User: The target is the IIA component of the N-acetylgalactosamine-specific PTS system from Mycoplasmatota.

Target sequence: MKVDFIIVGHAKYPEGIKSVLEFVVGIEENVYTYNIDENNEINSLKTKLETHFNNDNAKVIIADIPGGSPHQKAMELAMNNKKQQVIVFGGLSTSAIIDTSIKALLLSPSDFETLKNNCKANFDNIASFTTYYSN

Starting minibinder: MLEFQKEFLSFFKKVEEYYKEKGEDPDIEVSDNGDSFVVVAIASSFDEFEEEYLELVKKREGVI

Modelled complex:
């Protein structure tokens, strides 16, 4: 199945994540980025994101901040387009995003149920890779 | 966490619990390990909560 992998967030977050995917994984296609910044407000981001709901591709949307306005708008669009195949994440770590992109794009899942299960499996791994050290 | 993130988390936990009590898979997963907050949501699991979500979003309009 075809998948649109969509990264939304503040400032250069989306481009930063896309550049990591290009460098670390070698993914160069089907990754889209939309920003909130000085020149692009939340309604502009929503309008651009809506363009992905005019096709039958599955949508995997990665928002930078859980509960932030990009995440809220992605959820709103998913609810308004219930016939579309949509997965929304908020607050994934960089390593979880890398793994999600491989499972969504490189493995080429055959159907939405398989895509959904692959993406959900990352949830168990996310918390195990955050560490802290101090003197 | 910001207060709005706590409200958002609470809302999605409520939805998750509602469908799990009905014996359904809500396709919603929420993690709060004390350091991070991640929400995964898939559209079909919101049918009974759509209006409540839109009110939550409207209440917090203009937050990060």

All structures and binding effects here are predicted, not measured.

True or false: mutating the binder from F to L at position 46 and L to E at position 54 boosts affinity.

Expert: False; predicted affinity stays about level, so the starting design remains the reference. In a binder loop, L46 keeps target M79 but loses M75. In the second helix, E54 gives up leucine's contacts with target E76 and M79. The pose shifts, which may accommodate these losses.

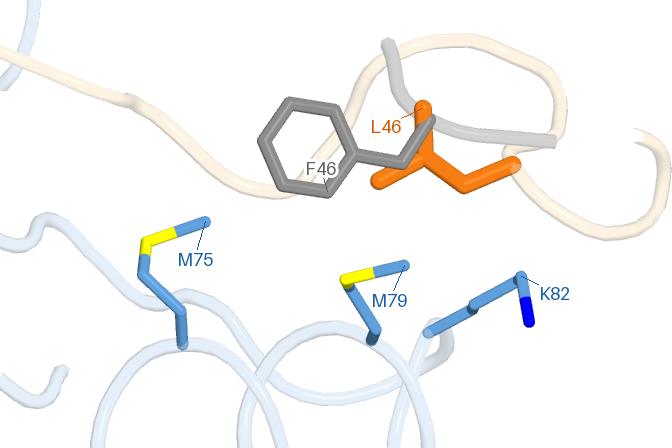
F to L at position 46, with the old side chain gray, the new one orange and target M75, M79 and K82 blue. Throughout, dashed lines are the polar contacts of just the one model drawn; some don't hold up in repeat predictions, and the text doesn't count them.

User: Is E to L at position 29, with V to S at position 38, deleterious?

Expert: No, it is predicted to be neutral, and the reference stands. On the binder's first strand, L29 touches target K120 and F123, as glutamate does. On the second, S38 keeps target F123, loses L92 and hydrogen-bonds to the G91 backbone.

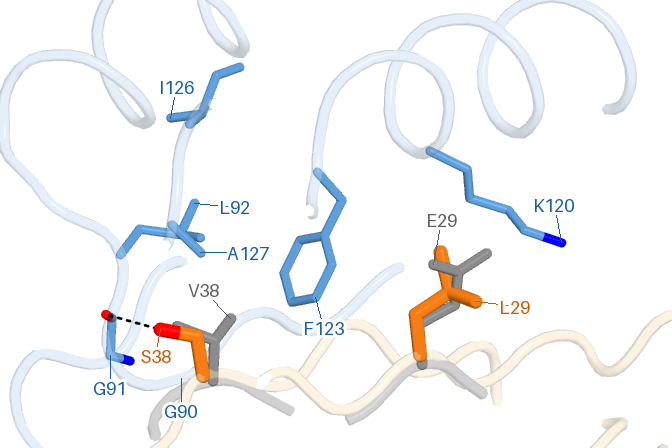
V to S at position 38 and E to L at position 29, near target G91, K120 and F123.

User: Does E to L at position 29, with V to M at position 40, weaken or strengthen the grip?

Expert: It greatly strengthens the predicted grip, and this candidate becomes the reference. On the binder's second strand, V40 reaches target F89 and F123; M40 adds I87, C119 and K120. Binder L29 retains target K120 and F123. Long, flexible methionine probably fills this largely hydrophobic patch better, though neither mutation is tested alone.

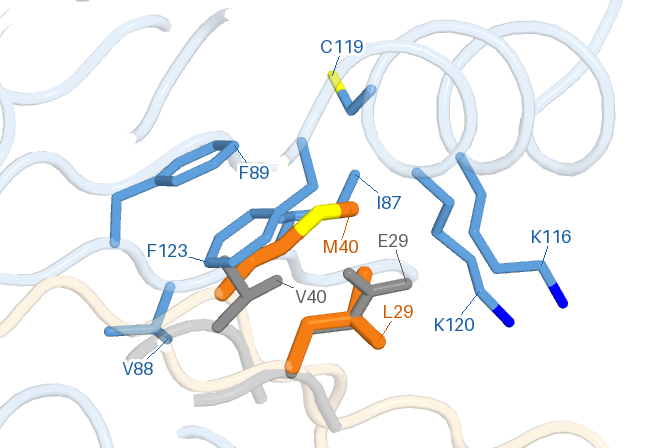
V to M at position 40 and E to L at position 29, near target I87, F89, C119 and F123.

User: True or false: D to H at position 27, with L to F at position 29, boosts affinity.

Expert: False; predicted affinity falls sharply. The pair removes the loop aspartate that forms salt bridges with target K116 and K120, and adds bulk beside target F123. Either could hurt, but the candidate cannot be placed reliably, so its contacts are unknown.

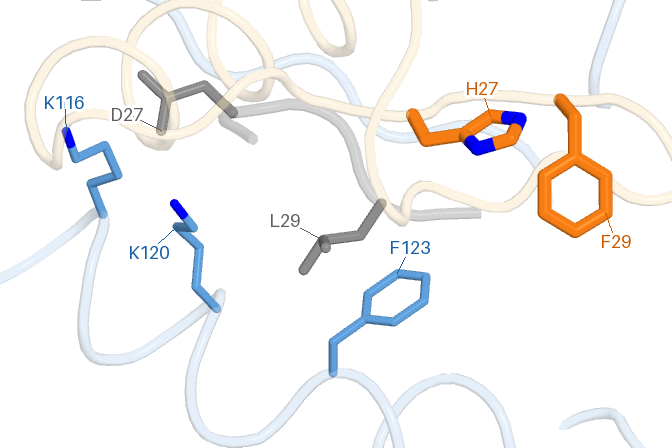
L to F at position 29 and D to H at position 27, overlaid on the reference pose near target K116, K120 and F123.

User: Is R to Y at position 60 deleterious?

Expert: No; it is predicted to be advantageous and joins the reference. Both side chains, in the binder's second helix, only graze target Q72, so the contacts do not explain the gain.

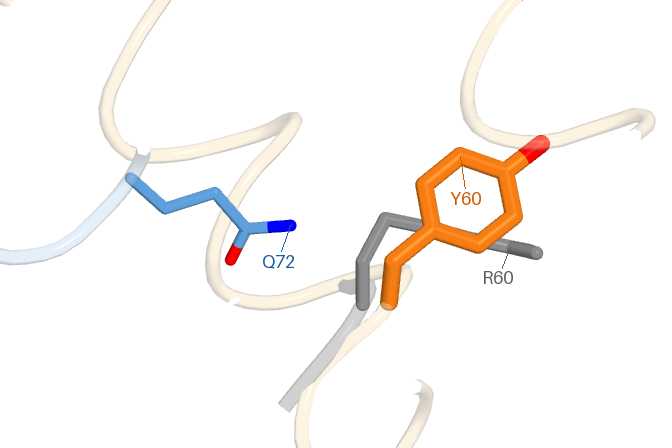
R to Y at position 60, near target Q72.

User: Does I to H at position 42 weaken or strengthen the grip?

Expert: It greatly weakens the modelled grip. On the binder's second strand, I42 rests against target I87, F112 and K116, while histidine keeps only K116. A polar ring seems a poor match for the hydrophobic part of this site.

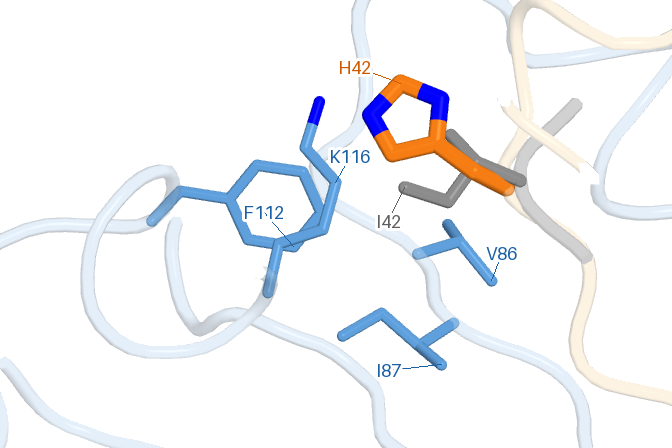
I to H at position 42, near target I87, F112 and K116.

User: True or false: F to I at position 37 boosts affinity.

Expert: False; computed affinity drops steeply. This second-strand position touches target P66 either way. Aromatic faces stack well on proline, so the flat ring may supply a fit that branched isoleucine cannot.

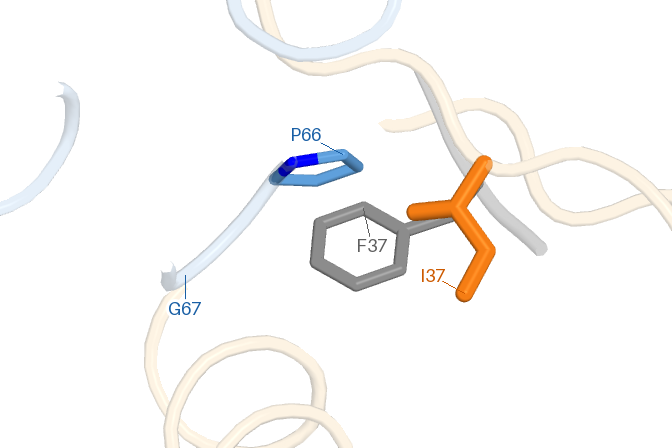
F to I at position 37, near target P66 and G67.

User: Is F to T at position 12 deleterious?

Expert: Yes, it is predicted to be strongly deleterious. F12 reaches from the binder's first helix to target H71, whereas threonine makes no lasting contact. Binder F8 picks up target H71 and M75, but apparently cannot replace the missing ring.

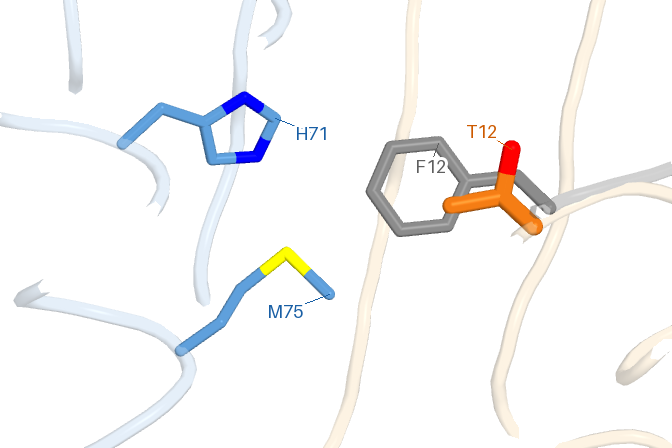
F to T at position 12, near target H71 and M75.

User: Do V to Q at position 39 and A to V at position 41 weaken or strengthen the grip?

Expert: They greatly weaken the predicted grip. Binder V39 and A41 pair the second strand with the target through backbone hydrogen bonds to its G90 and V88. Both bonds disappear, as does position 41's contact with target M75. Added polarity or bulk may disturb the pairing, but neither mutation can be blamed alone.

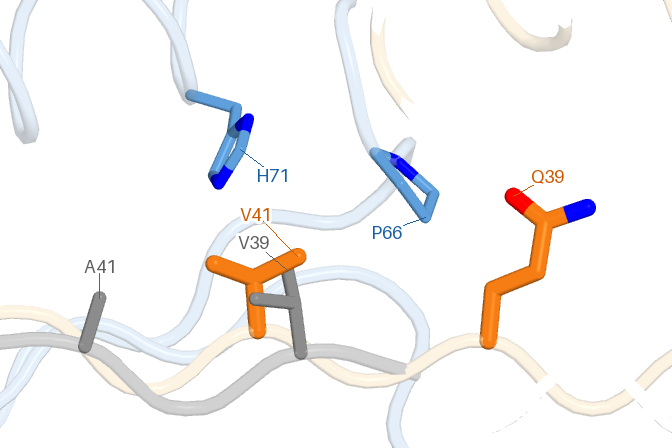
V to Q at position 39 and A to V at position 41, with the old binder overlaid on the new pose near target P66 and H71.

User: True or false: N to A at position 33, with F to S at position 46, boosts affinity.

Expert: False; expected affinity is far lower. In the binder's loops, N33 only brushes target T130 and Y132, while F46 lies against target M75 and M79. Neither replacement holds a contact. Since the earlier leucine at 46 is tolerated, losing hydrophobic cover there is a plausible, unisolated cause.

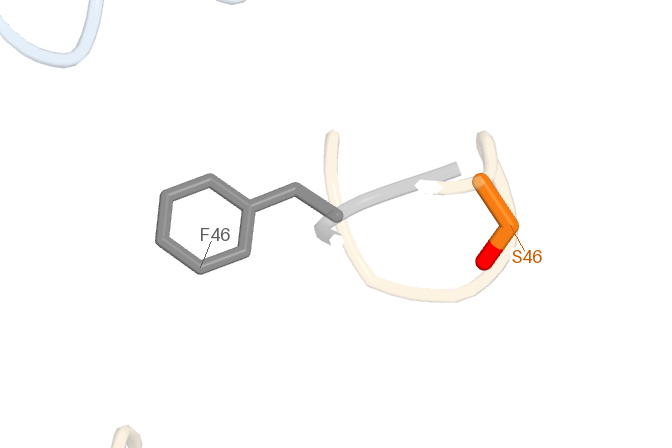
F to S at position 46, with the old binder overlaid on the new pose and no target residue close enough to draw.

User: Is I to V at position 42, with E to D at position 51, deleterious?

Expert: No; predicted binding improves, and both mutations enter the reference. Binder V42 loses target I87 but keeps K116 and, unlike histidine, F112. Position 51, in the second helix, has no stable target contact either way. Binder D25 gains a backbone hydrogen bond to target K120, which may help, though which mutation matters is unclear.

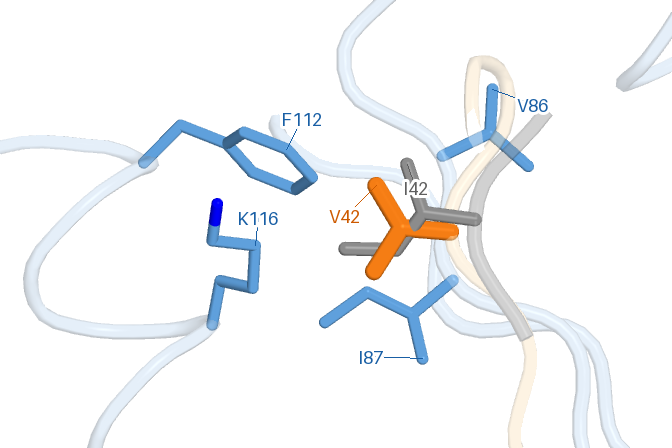
I to V at position 42, near target I87, F112 and K116.

User: Do F to L at position 8 and A to F at position 41 weaken or strengthen the grip?

Expert: They weaken the computed grip. Binder F41 keeps its backbone bond and adds packing against target A78, M79 and V88. In the first helix, however, L8 loses target Q72 and scarcely reaches G67. Either the lost ring at 8 or crowding at 41 could outweigh the added contacts.

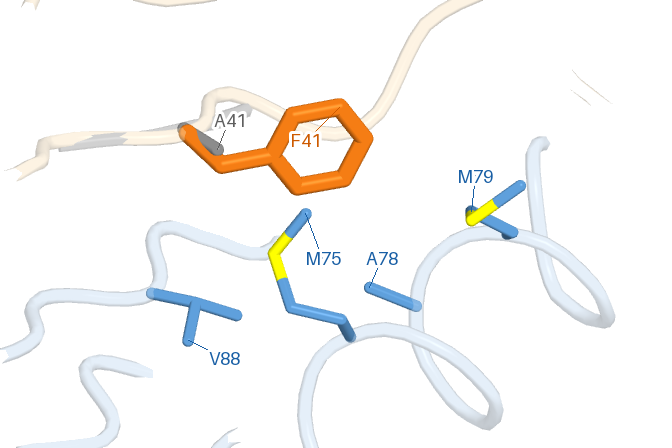
A to F at position 41, near target M75, A78, M79 and V88.

User: True or false: F to N at position 37, with Y to H at position 53, boosts affinity.

Expert: False; predicted affinity goes far down. Binder N37 only skims target P66. In the second helix, H53 keeps target M75 and trades E76 for M79, but loses tyrosine's hydrogen bond to the Q72 backbone. This fits a need for the ring at 37, although both mutations may contribute.

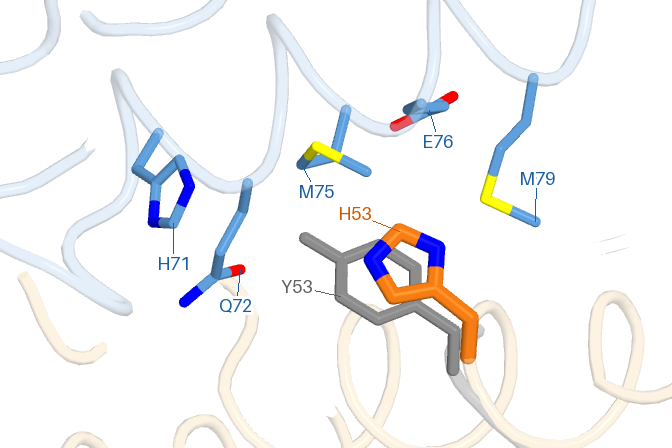
Y to H at position 53, near target Q72, M75, E76 and M79.

User: Is A to T at position 43, with S to G at position 44, deleterious?

Expert: No; this loop pair is predicted to be advantageous and joins the reference. Binder T43 trades target A78 for K82 and keeps its backbone bond to V86, while its hydroxyl adds hydrogen bonds to the target backbone at Q84 and V86. Position 44 has no lasting contact before or after, but glycine may help the loop bend, so the credit could be shared.

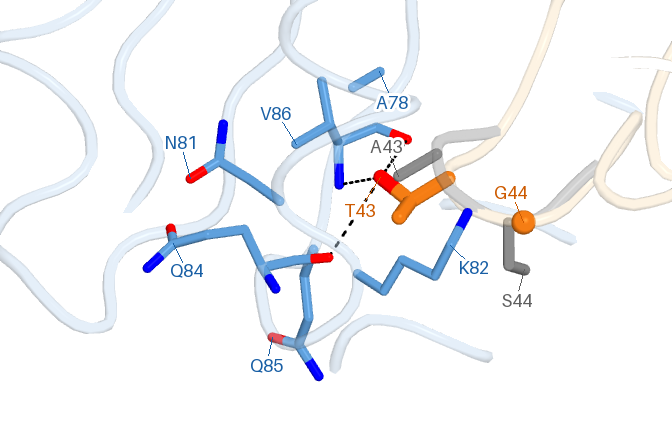
A to T at position 43 and S to G at position 44, near target A78, K82, Q84 and V86.

User: Does A to L at position 41 weaken or strengthen the grip?

Expert: It weakens the predicted grip. Leucine keeps target M75 and the backbone bond to V88, and adds packing on V88, while binder L54 loses target E76. Together with the valine and phenylalanine candidates, this suggests there is little spare room here.

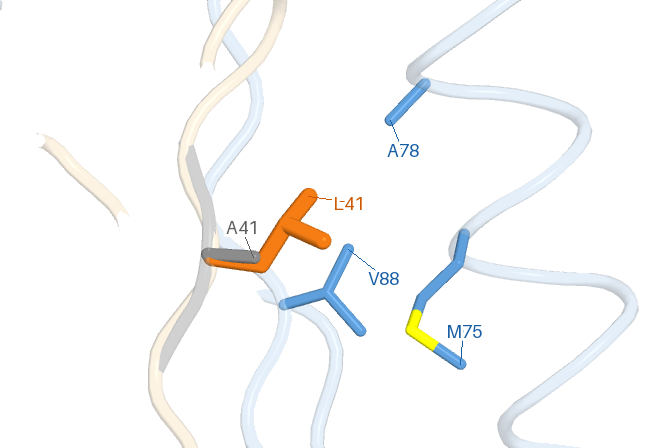
A to L at position 41, near target M75, A78 and V88.

User: True or false: L to E at position 29, with V to A at position 39, boosts affinity.

Expert: False; modelled affinity goes down. Binder E29 keeps target F123 but loses K120, despite their opposite charges. Binder A39 retains the backbone bond to target G90 but no longer nestles against it. Reduced nonpolar packing on either strand could explain the decline.

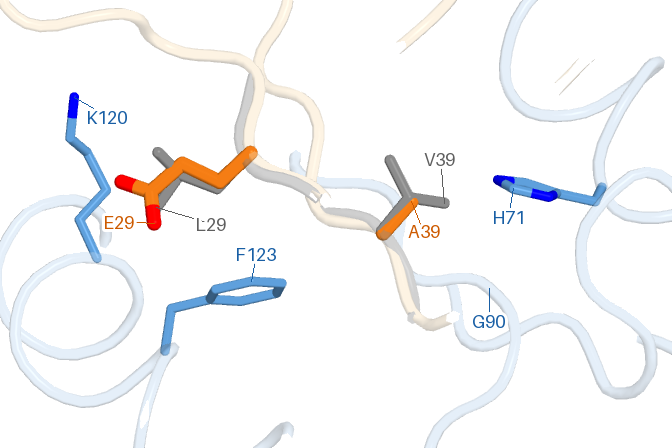
V to A at position 39 and L to E at position 29, near target G90, K120 and F123.

User: Is V to H at position 38, with I to Q at position 64, deleterious?

Expert: Yes, predicted binding suffers. Binder H38 keeps target F123, loses A127, and gains I126 and a hydrogen bond to the G91 backbone. At the binder's tail, Q64 stays bonded to target S69, touches I36 and replaces packing on H10 with a backbone hydrogen bond. The new bonds may not repay the cost of burying polar groups.

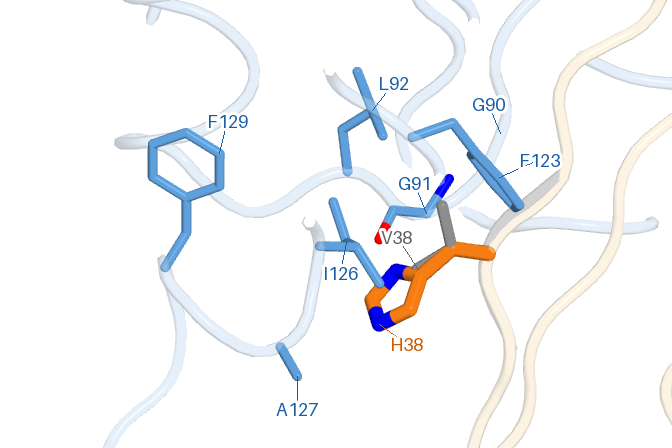
V to H at position 38, near target G91, F123, I126 and A127.

User: Does V to L at position 38 weaken or strengthen the grip?

Expert: It greatly weakens the predicted grip. Leucine keeps target F123 and A127 and adds G91, while binder D25 and L54 lose target K120 and E76, respectively. Valine's compact shape may suit the strand better, but the contacts hardly explain so large a drop.

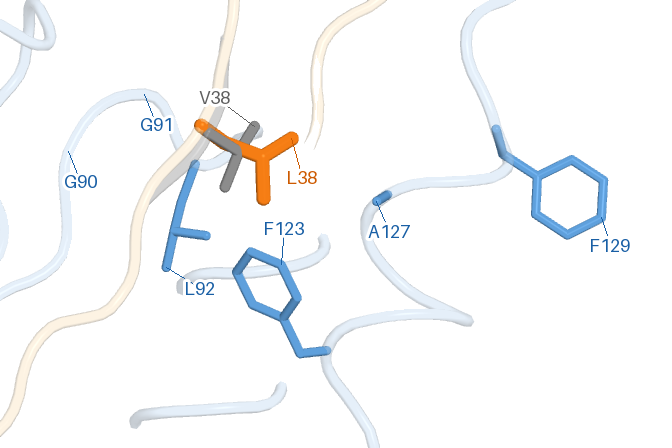
V to L at position 38, near target G91, F123 and A127.

User: Which candidate is best overall?

Expert: The last reference, which has a confidently modelled interface and is predicted to bind far better than the start. It carries E to L at position 29, V to M at 40, I to V at 42, A to T at 43, S to G at 44, E to D at 51 and R to Y at 60.

Final sequence: MLEFQKEFLSFFKKVEEYYKEKGEDPDILVSDNGDSFVVMAVTGSFDEFEDEYLELVKKYEGVI

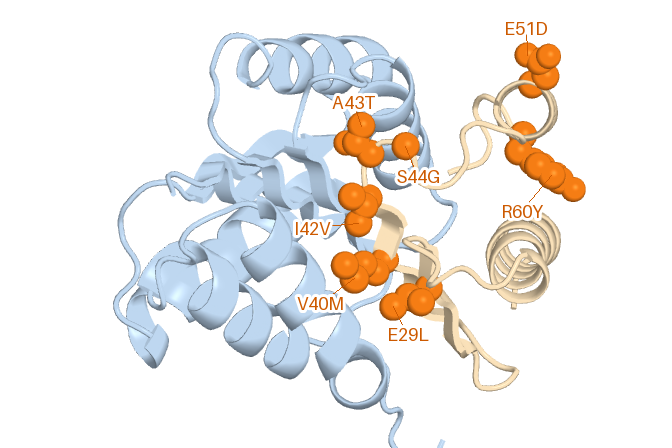
The final complex, with the target pale blue, the binder pale orange and side chains that differ from the start as orange spheres.

User: What does this target want from a binder?

Expert: The predictions favor a binder strand whose backbone pairs with target G90 and V88, using valine at 39 and a small alanine at 41. On that strand's other face, they favor nonpolar side chains sized to their sites: compact V38 by target F123, long M40 reaching target I87, F89 and C119, and V42 by target F112. Binder L29 lies alongside.

Around this core, they favor aromatic rings at binder 37 and 12, against target P66 and H71, and probably at 8 and 53, plus a hydrophobic residue at 46 by target M79. At the polar rim, binder T43, next to G44, bonds to the target backbone, while acidic D25, D27, D47 and E50 meet target lysines. Binder Y60 is favored for unclear reasons.

The predictions argue against enlarging binder positions 38 or 41, placing histidine at 42, removing the rings at 12 or 37, or disrupting the strand pairing.